Minibinder design against a bacterial OB domain-containing protein

The target is a bacterial OB domain-containing protein.

Target sequence: MANKKNNSQAEKFEDLLDKFTNANTISLKEKNYGDLVRVGGIINNIRIIKSKRGDLMAFFTLEDQHGTVEIIIFSSVYAAVQEILFEDNAVIIQGQVKRDENSVKILADTVVPIEKAEET

Starting binder sequence: MSAIERFFEELRRKFREGGDVDELEEVFERYAEELMRSREPELVRREMGRLLNEIKRVDEQLYAEMLELLEQFLHAYEKGRLEEFFRELRRRRQ

Here is the predicted structure of the unmutated complex.
């Protein structure tokens, strides 16, 4: 009962994820190196790294209802998305899977707020 | 030992000596012709992963810079476009 409104927003959020993604934090475990995916979730734990030449990169955790995945924003992408990289923002990410035997990451090509997913 | 293995061994050696991104980029230039003649993408991915994991443990700044460089390298390597990669690398280093 206390979460009635939260459940309704969670259902809307999950509907958007179902509509605009083709992978999630569980199914990423079955993807191959280099596969293109669209995933969604909440941004956590942002770290900004400045290169020696002054270019900015970002690393963060994307959380969905099943778990988390590390997201990497290279300097070529960073300027286009920096305004939406903040804690707790809900986003859709398209990018390439990078995995080794111990971990999976996504090299992001695009990041958009989940509300704007229809425009991608 | 293949050219890919020698290349990554030299990168590891430079890293362990305390080399920065510029010094590691010099290794790319030294091996450019051998790399362009090779066709071992799975070995490149494996060696790249090992190197990046080693760097990540001790130098997050270098890890981020090398990850970006090595992903650009791997992409060009797999597409047979290393000439473009090296032209851009040389341009940026001037």
């Amino acid at each position: 009962m206390a979460n009635k409104k939260n459940n309704s927003q969670a259902e809307k959020f999950e509907d958007l994820l179902d509509k605009f993604t083709n992978a999630n934090t569980i199914s990423l475990k079955e993807k191959n190196y280099g596969d293109l995916v669209r995933v969604g979730g909440i941004i956590n734990n942002i770290r900004i790294i400045k290169s020696k030449r002054g270019d900015l990169m970002a690393f963060f955790t994307l959380e969905d209802q099943h778990g988390t995945v590390e997201i990497i924003i290279f300097s070529s992408v960073y300027a286009a998305v920096q305004e939406i990289l903040f804690e707790d923002n809900a986003v859709i990410i398209q990018g390439q899977v990078k995995r080794d035997e111990n971990s999976v990451k996504i090299l992001a090509d695009t990041v958009v707020p989940i509300e704007k997913a229809e425009e991608t | 030992m293949s050219a890919i293995e020698r290349f990554f061994e030299e990168l590891r050696r430079k890293f362990r000596e305390g080399g920065d991104v510029d010094e590691l980029e010099e290794v790319f230039e030294r091996y450019a012709e051998e790399l362009m003649r090779s066709r071992e993408p799975e070995l490149v991915r494996r060696e790249m992963g090992r190197l990046l994991n080693e760097i990540k443990r001790v130098d997050e700044q270098l890890y981020a810079e090398m990850l970006e460089l090595l992903e650009q390298f791997l992409h060009a390597y797999e597409k047979g476009r290393l000439e473009e990669f090296f032209r851009e690398l040389r341009r940026r280093r001037q």

All structures and binding effects described here are computed predictions, not measurements.

Round 1 makes two substitutions in the starting binder, p.Gln61Ser and p.Glu68Ile. Gln61 hydrogen-bonds to the backbone of target Lys50, while Glu68 rests against target Met57 and Phe74 and hydrogen-bonds to Ser75, including its backbone. Given this pair, the binder is predicted to bind far worse. Ser61 only grazes the target, and Ile68 keeps the nonpolar contacts but cannot hydrogen-bond through its side chain. Either loss could be responsible.

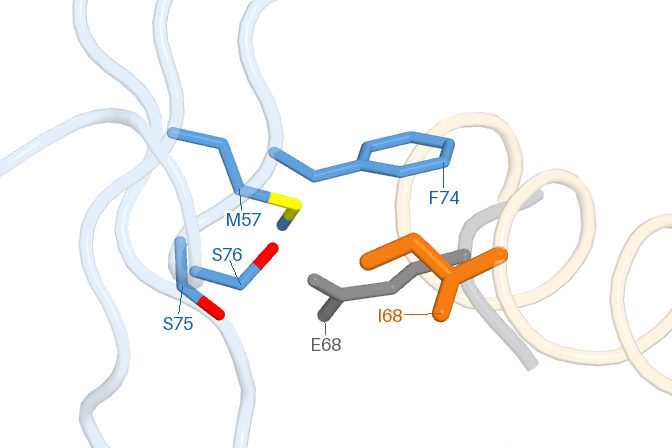
Binder p.Glu68Ile near target Met57, Phe74 and Ser75, with the old side chain gray, the new one orange and target residues blue. Each close-up shows one of several predicted models, with close polar atoms joined by dashes; some don't hold up in repeat predictions, and the text doesn't count them.

Round 2 tries p.Leu67Glu in the binder's fourth helix, where the leucine lies against target Phe59, Ile72 and Phe74. According to the structural model, this decreases binding. Glu67 forms salt bridges with target Lys98 and Lys105 but leaves Phe59 and Ile72, suggesting that ion pairs do not repay the loss of a well-fitted hydrophobic side chain.

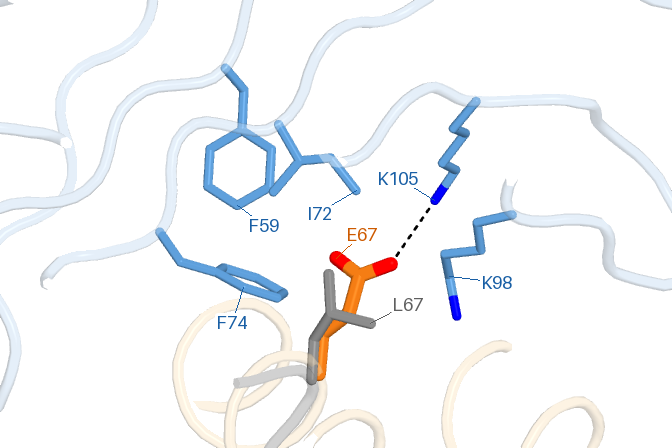
Binder p.Leu67Glu with target Phe59, Ile72, Phe74, Lys98 and Lys105.

Round 3 brings p.Asp20Ile to a binder loop, where the aspartate pairs with target Lys52. Relative to the starting design, still the current lead, predicted binding deteriorates sharply. Ile20 finds no lasting partner, and the bridge from binder Glu25 to target Arg53 also disappears. An acid here probably helps hold the binder against this basic target loop.

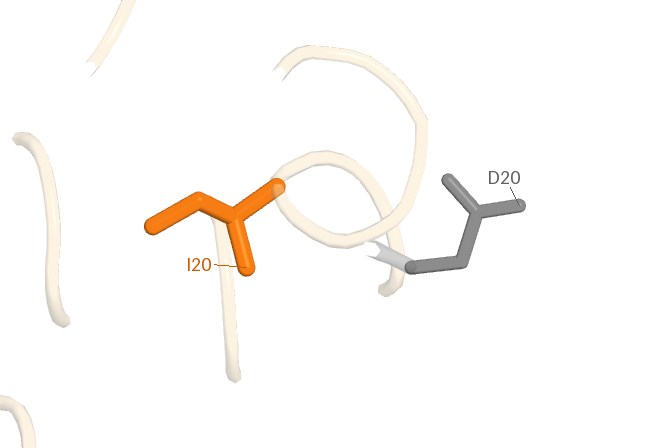
Binder p.Asp20Ile, with the old binder laid onto the new pose and no target residue near enough to draw.

Round 4 combines p.Asn53Tyr and p.Leu74Met. Binder Asn53 only brushes target Asp100, and binder Leu74 contacts target Tyr33. With these substitutions, the binder is expected to bind about as well as before. Tyr53 reaches target Asn102, while Met74 nearly loses Tyr33. Both positions may be peripheral, or the effects may cancel.

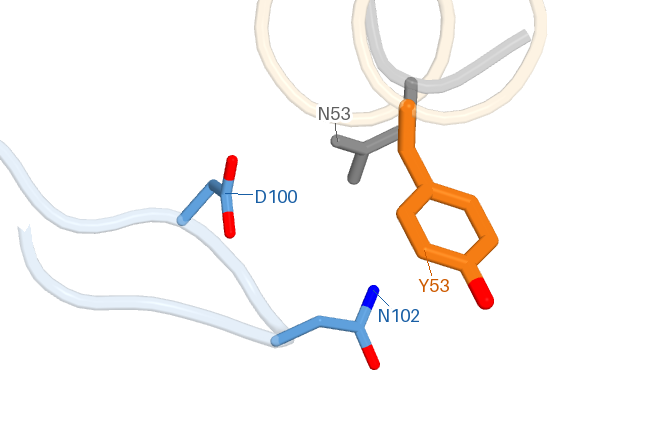
Binder p.Asn53Tyr with target Asp100 and Asn102.

Round 5 pairs p.Asp20Glu with p.Leu74Thr, changing residues that meet target Lys52 and Tyr33, respectively. In the model, this leaves binding essentially unaffected. Glu20 preserves the salt bridge, although binder Asp22 loses its own to Lys52, and Thr74 has no stable contact. Charge seems to matter more than length at position 20, and the Tyr33 contact looks dispensable.

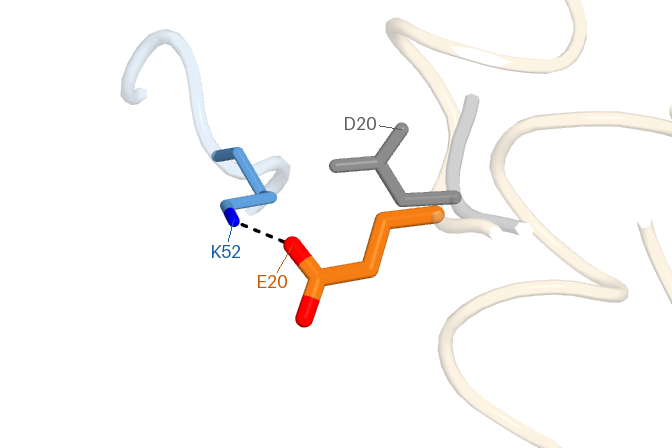
Binder p.Asp20Glu with target Lys52.

Round 6 introduces p.Glu65Arg and p.Glu71Met. Binder Glu65 touches target Ser51 and hydrogen-bonds to the Lys52 backbone. Binder Glu71 lies along target Phe74, Lys98 and Leu107, forming a salt bridge with the lysine. Predicted binding falls far below that of the current lead. The model cannot place the binder reliably, so contacts offer no explanation, though removing two acids and adding a base plausibly suits this lysine-rich surface poorly.

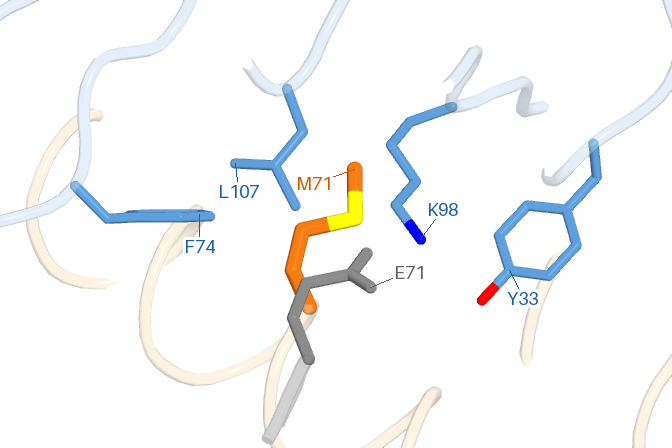
Binder p.Glu71Met with target Tyr33, Phe74, Lys98 and Leu107.

Round 7 tests p.Glu60Phe with p.Glu71Gly. Binder Glu60 pairs with target Arg47 and touches Ile49, and binder Glu71 spans target Phe74, Lys98 and Leu107. A binder carrying both is predicted to bind worse. Phe60 covers target Arg47, Ile49 and Phe59, whereas Gly71 gives up its contacts and may weaken the helix. The glycine is the likelier cause, but this round cannot separate them.

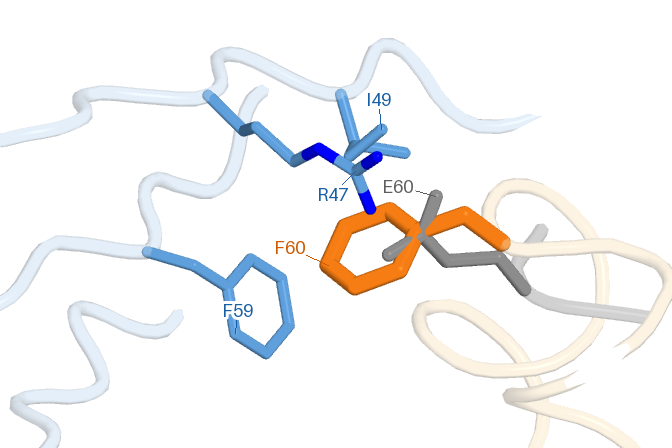
Binder p.Glu60Phe with target Arg47, Ile49 and Phe59.

Round 8 makes p.Arg45Glu and p.Gln61Arg. Binder Arg45 leans on target Tyr33, and binder Gln61 bonds to the backbone of target Lys50. According to the structural model, the pair increases binding, and this design becomes the current lead. Glu45 still touches Tyr33, while Arg61 trades the hydrogen bond for contact with target Ile49, Ser51 and Lys52. That broader coverage may help, as may the charge reversal at position 45.

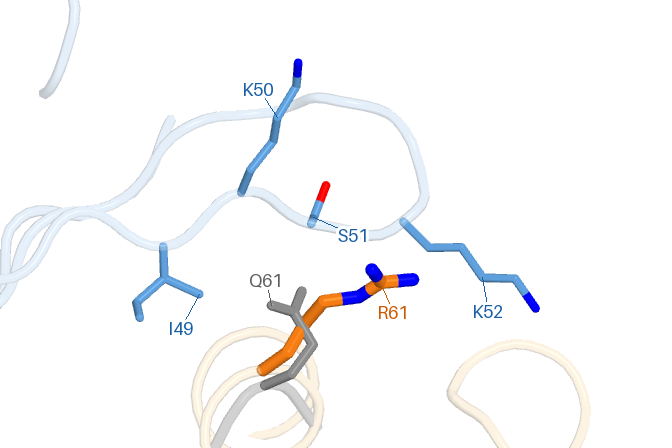
Binder p.Gln61Arg with target Ile49, Lys50, Ser51 and Lys52.

Round 9 applies p.Glu45Met and p.Leu74Phe to the two binder residues resting on target Tyr33. Predicted binding stays about level, and the current lead stands. Both replacements still touch Tyr33, so extra hydrophobic bulk apparently earns little here.

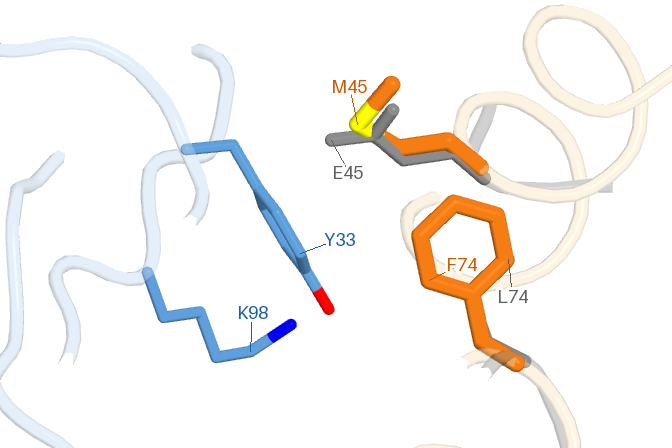
Binder p.Leu74Phe and p.Glu45Met with target Tyr33 and Lys98.

Round 10 combines p.Val21Ile and p.Gln72Asn. In the current lead, binder Val21 just skims target Lys52, and binder Gln72 has no persistent partner. Given both, the binder is predicted to bind better, and they are carried forward. Ile21 settles against Lys52, while Asn72 stays off the interface. Closer packing along the lysine's hydrocarbon stem is a reasonable explanation, although neither substitution is tested alone.

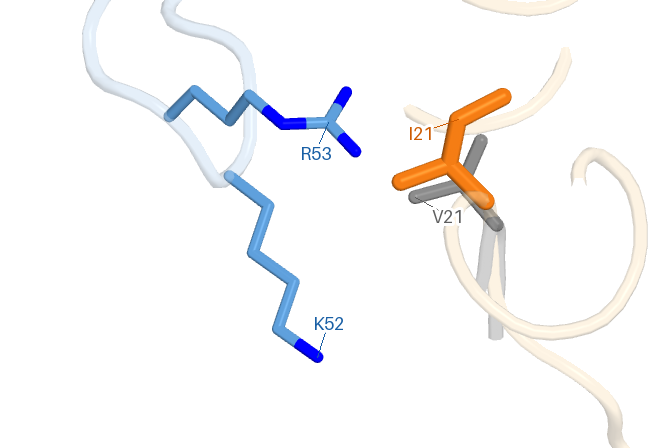
Binder p.Val21Ile with target Lys52 and Arg53.

Round 11 tries p.Leu67Met and p.Glu71Met. Here binder Leu67 touches target Ile72 and Phe74, and binder Glu71 adds a hydrogen bond with target Tyr33 to its usual contacts. The model has this pair decreasing binding. The methionines keep the packing, and Met67 also reaches target Lys98, but Met71 forms neither the hydrogen bond nor the Lys98 salt bridge. Packing alone may be insufficient at position 71.

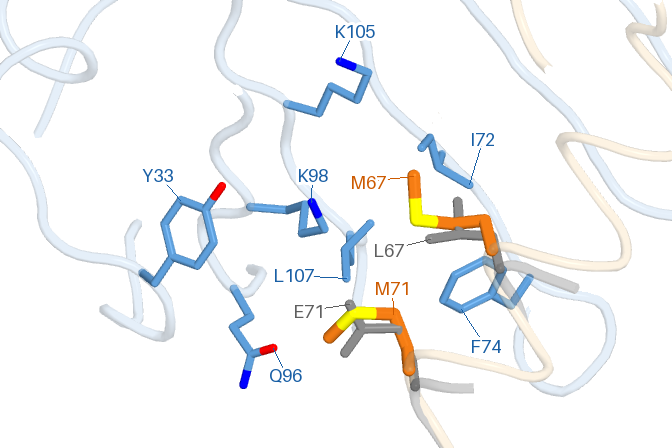
Binder p.Glu71Met and p.Leu67Met with target Tyr33, Ile72, Phe74, Lys98 and Leu107.

Round 12 introduces p.Glu65Gln and p.Glu68Leu, replacing the binder glutamates that hydrogen-bond to target Lys52 and Ser75, respectively. Against the current lead, computed binding deteriorates greatly. No trustworthy complex emerges, so the contacts cannot say why, but both charges are gone and leucine has no polar tip to offer Ser75.

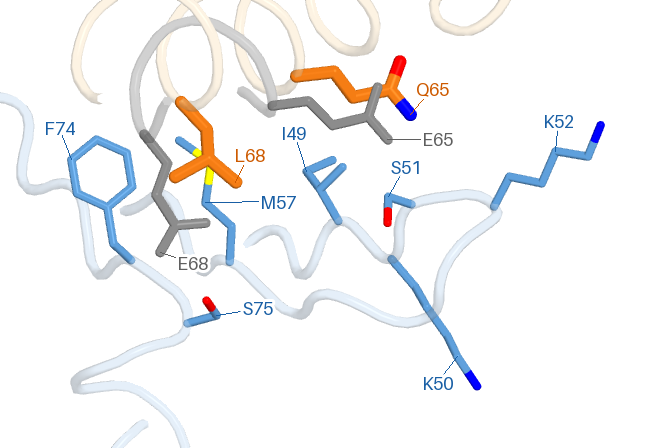
Binder p.Glu68Leu and p.Glu65Gln with target Ser51, Lys52, Met57, Phe74 and Ser75.

Round 13 makes p.Glu68Phe and p.Glu71Leu. Both binder glutamates lie against target Phe74, the first also bonding to Ser75 and the second to Tyr33 and Lys98. So changed, the binder is expected to bind much worse. Its placement is again too uncertain to interpret. A possible reading is that hydrophobic side chains can imitate a glutamate's stem but not its polar bonds.

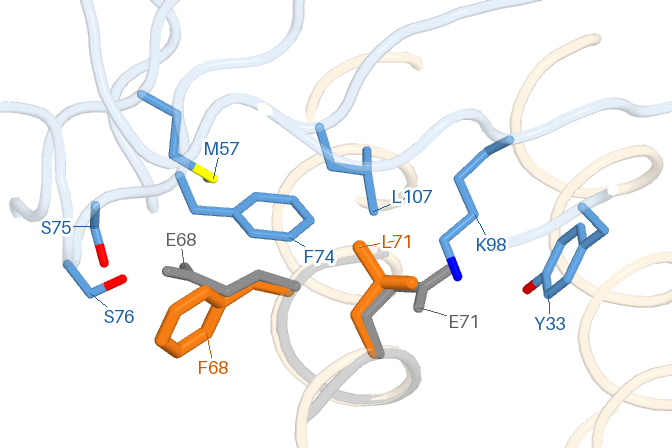
Binder p.Glu68Phe and p.Glu71Leu, laid onto the earlier design's pose, with target Tyr33, Met57, Phe74, Ser75 and Lys98.

Round 14 tests p.Glu60Phe alone, replacing the glutamate that pairs with target Arg47 and touches Ile49. According to the structural model, it increases binding, giving a new current lead. Phe60 lies across target Arg47, Ile49 and Phe59, although binder Glu45 and Arg61 let go of target Tyr33 and Lys52, respectively. Covering this largely nonpolar patch seems worth more than the salt bridge, which also points to the glycine as the problem in round 7.

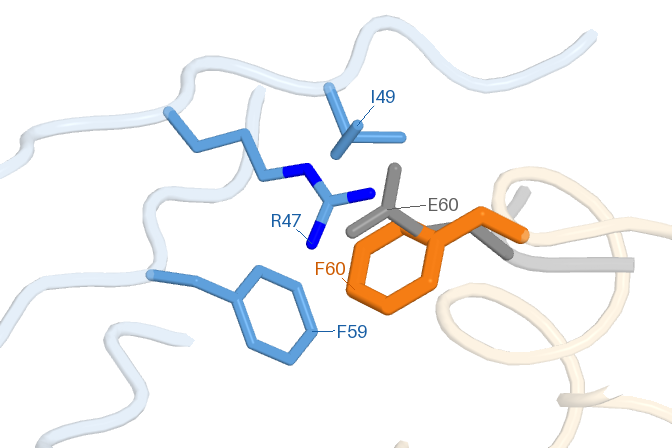
Binder p.Glu60Phe with target Arg47, Ile49 and Phe59.

Round 15 makes p.Glu68Lys, where the glutamate contacts target Met57, Phe74 and Ser75. Relative to the current lead, predicted binding drops steeply. Lys68 pairs with target Asp55 and keeps Phe74 and a hydrogen bond to Ser75, but loses Met57 and the bond to the Ser75 backbone. That backbone bond may be what matters, since neither lysine nor a hydrophobic side chain can accept it as a carboxylate can.

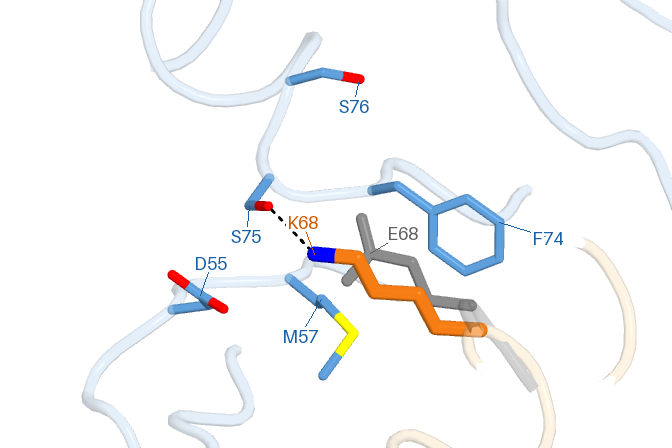
Binder p.Glu68Lys with target Asp55, Met57, Phe74 and Ser75.

Round 16 pairs p.Glu65Leu with p.Leu67Met. Binder Glu65 meets target Ser51 and the Lys52 backbone, and binder Leu67 sits on target Phe59, Ile72 and Phe74. With these, the binder is predicted to bind far worse. Leu65 retains only Ser51 and Met67 only Phe74. Salt bridges from binder Asp20, Asp22 and Glu25 to target Lys52 and Arg53 vanish too, suggesting that the hold on that whole loop loosens.

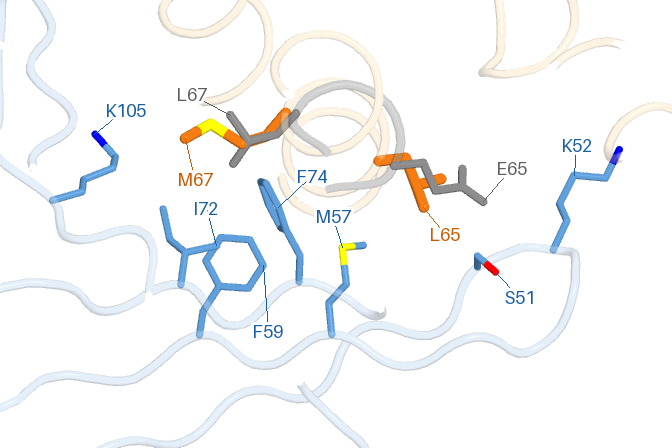
Binder p.Leu67Met and p.Glu65Leu with target Ser51, Lys52, Phe59, Ile72 and Phe74.

Round 17 combines p.Arg61Tyr and p.Leu67Phe. Binder Arg61 lies along target Ile49 and Ser51, and binder Leu67 covers target Phe59, Ile72 and Phe74. In the model, the pair decreases binding. Tyr61 keeps only Ile49, and Phe67 exchanges target Phe59 for Lys105. Either ring may fit less well than the side chain it replaces.

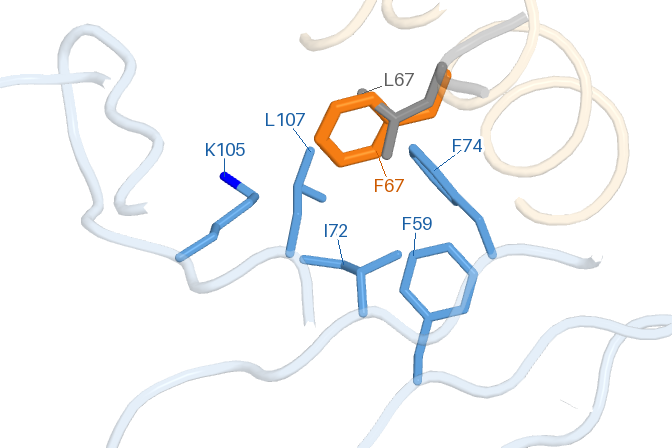
Binder p.Leu67Phe with target Phe59, Ile72, Phe74 and Lys105.

The best design overall is that of round 14, carrying p.Val21Ile, p.Arg45Glu, p.Glu60Phe, p.Gln61Arg and p.Gln72Asn. It is predicted to bind far better than the starting design, with a confidently modelled interface.

Final binder sequence: MSAIERFFEELRRKFREGGDIDELEEVFERYAEELMRSREPELVEREMGRLLNEIKRVDFRLYAEMLELLENFLHAYEKGRLEEFFRELRRRRQ

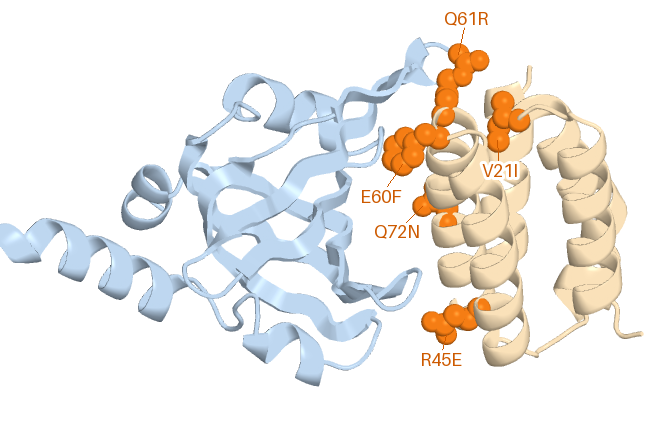
The final complex, with the target pale blue, the binder pale orange and side chains that differ from the start as orange spheres.

The predictions favor a binder whose fourth helix lays nonpolar side chains across the target's strands: Phe60 over target Arg47, Ile49 and Phe59, and Leu67 over target Phe59, Ile72 and Phe74. Binder Tyr63 and Ala64 share this surface but are not varied. Arg61 suits the edge beside target Ile49 and Ser51, though it is only introduced alongside another substitution.

Around that core, the predictions favor three binder glutamates: Glu65 for the backbone of target Lys52, Glu68 for Ser75, and Glu71 for Lys98. The case is firmest for Glu68, since the other two are only changed in pairs. The target's Lys52 and Arg53 loop appears to want an acid at binder position 20, supported by Asp22 and Glu25, with Ile21 against the lysine. Binder positions 45, 53 and 74 look tolerant.

The changes to avoid, on these predictions, are hydrophobic or basic replacements for those three glutamates, loss of the acid at position 20, and a charge or a different shape in place of Leu67. A new salt bridge is no assurance of better modelled binding if it costs a close nonpolar fit or a backbone hydrogen bond.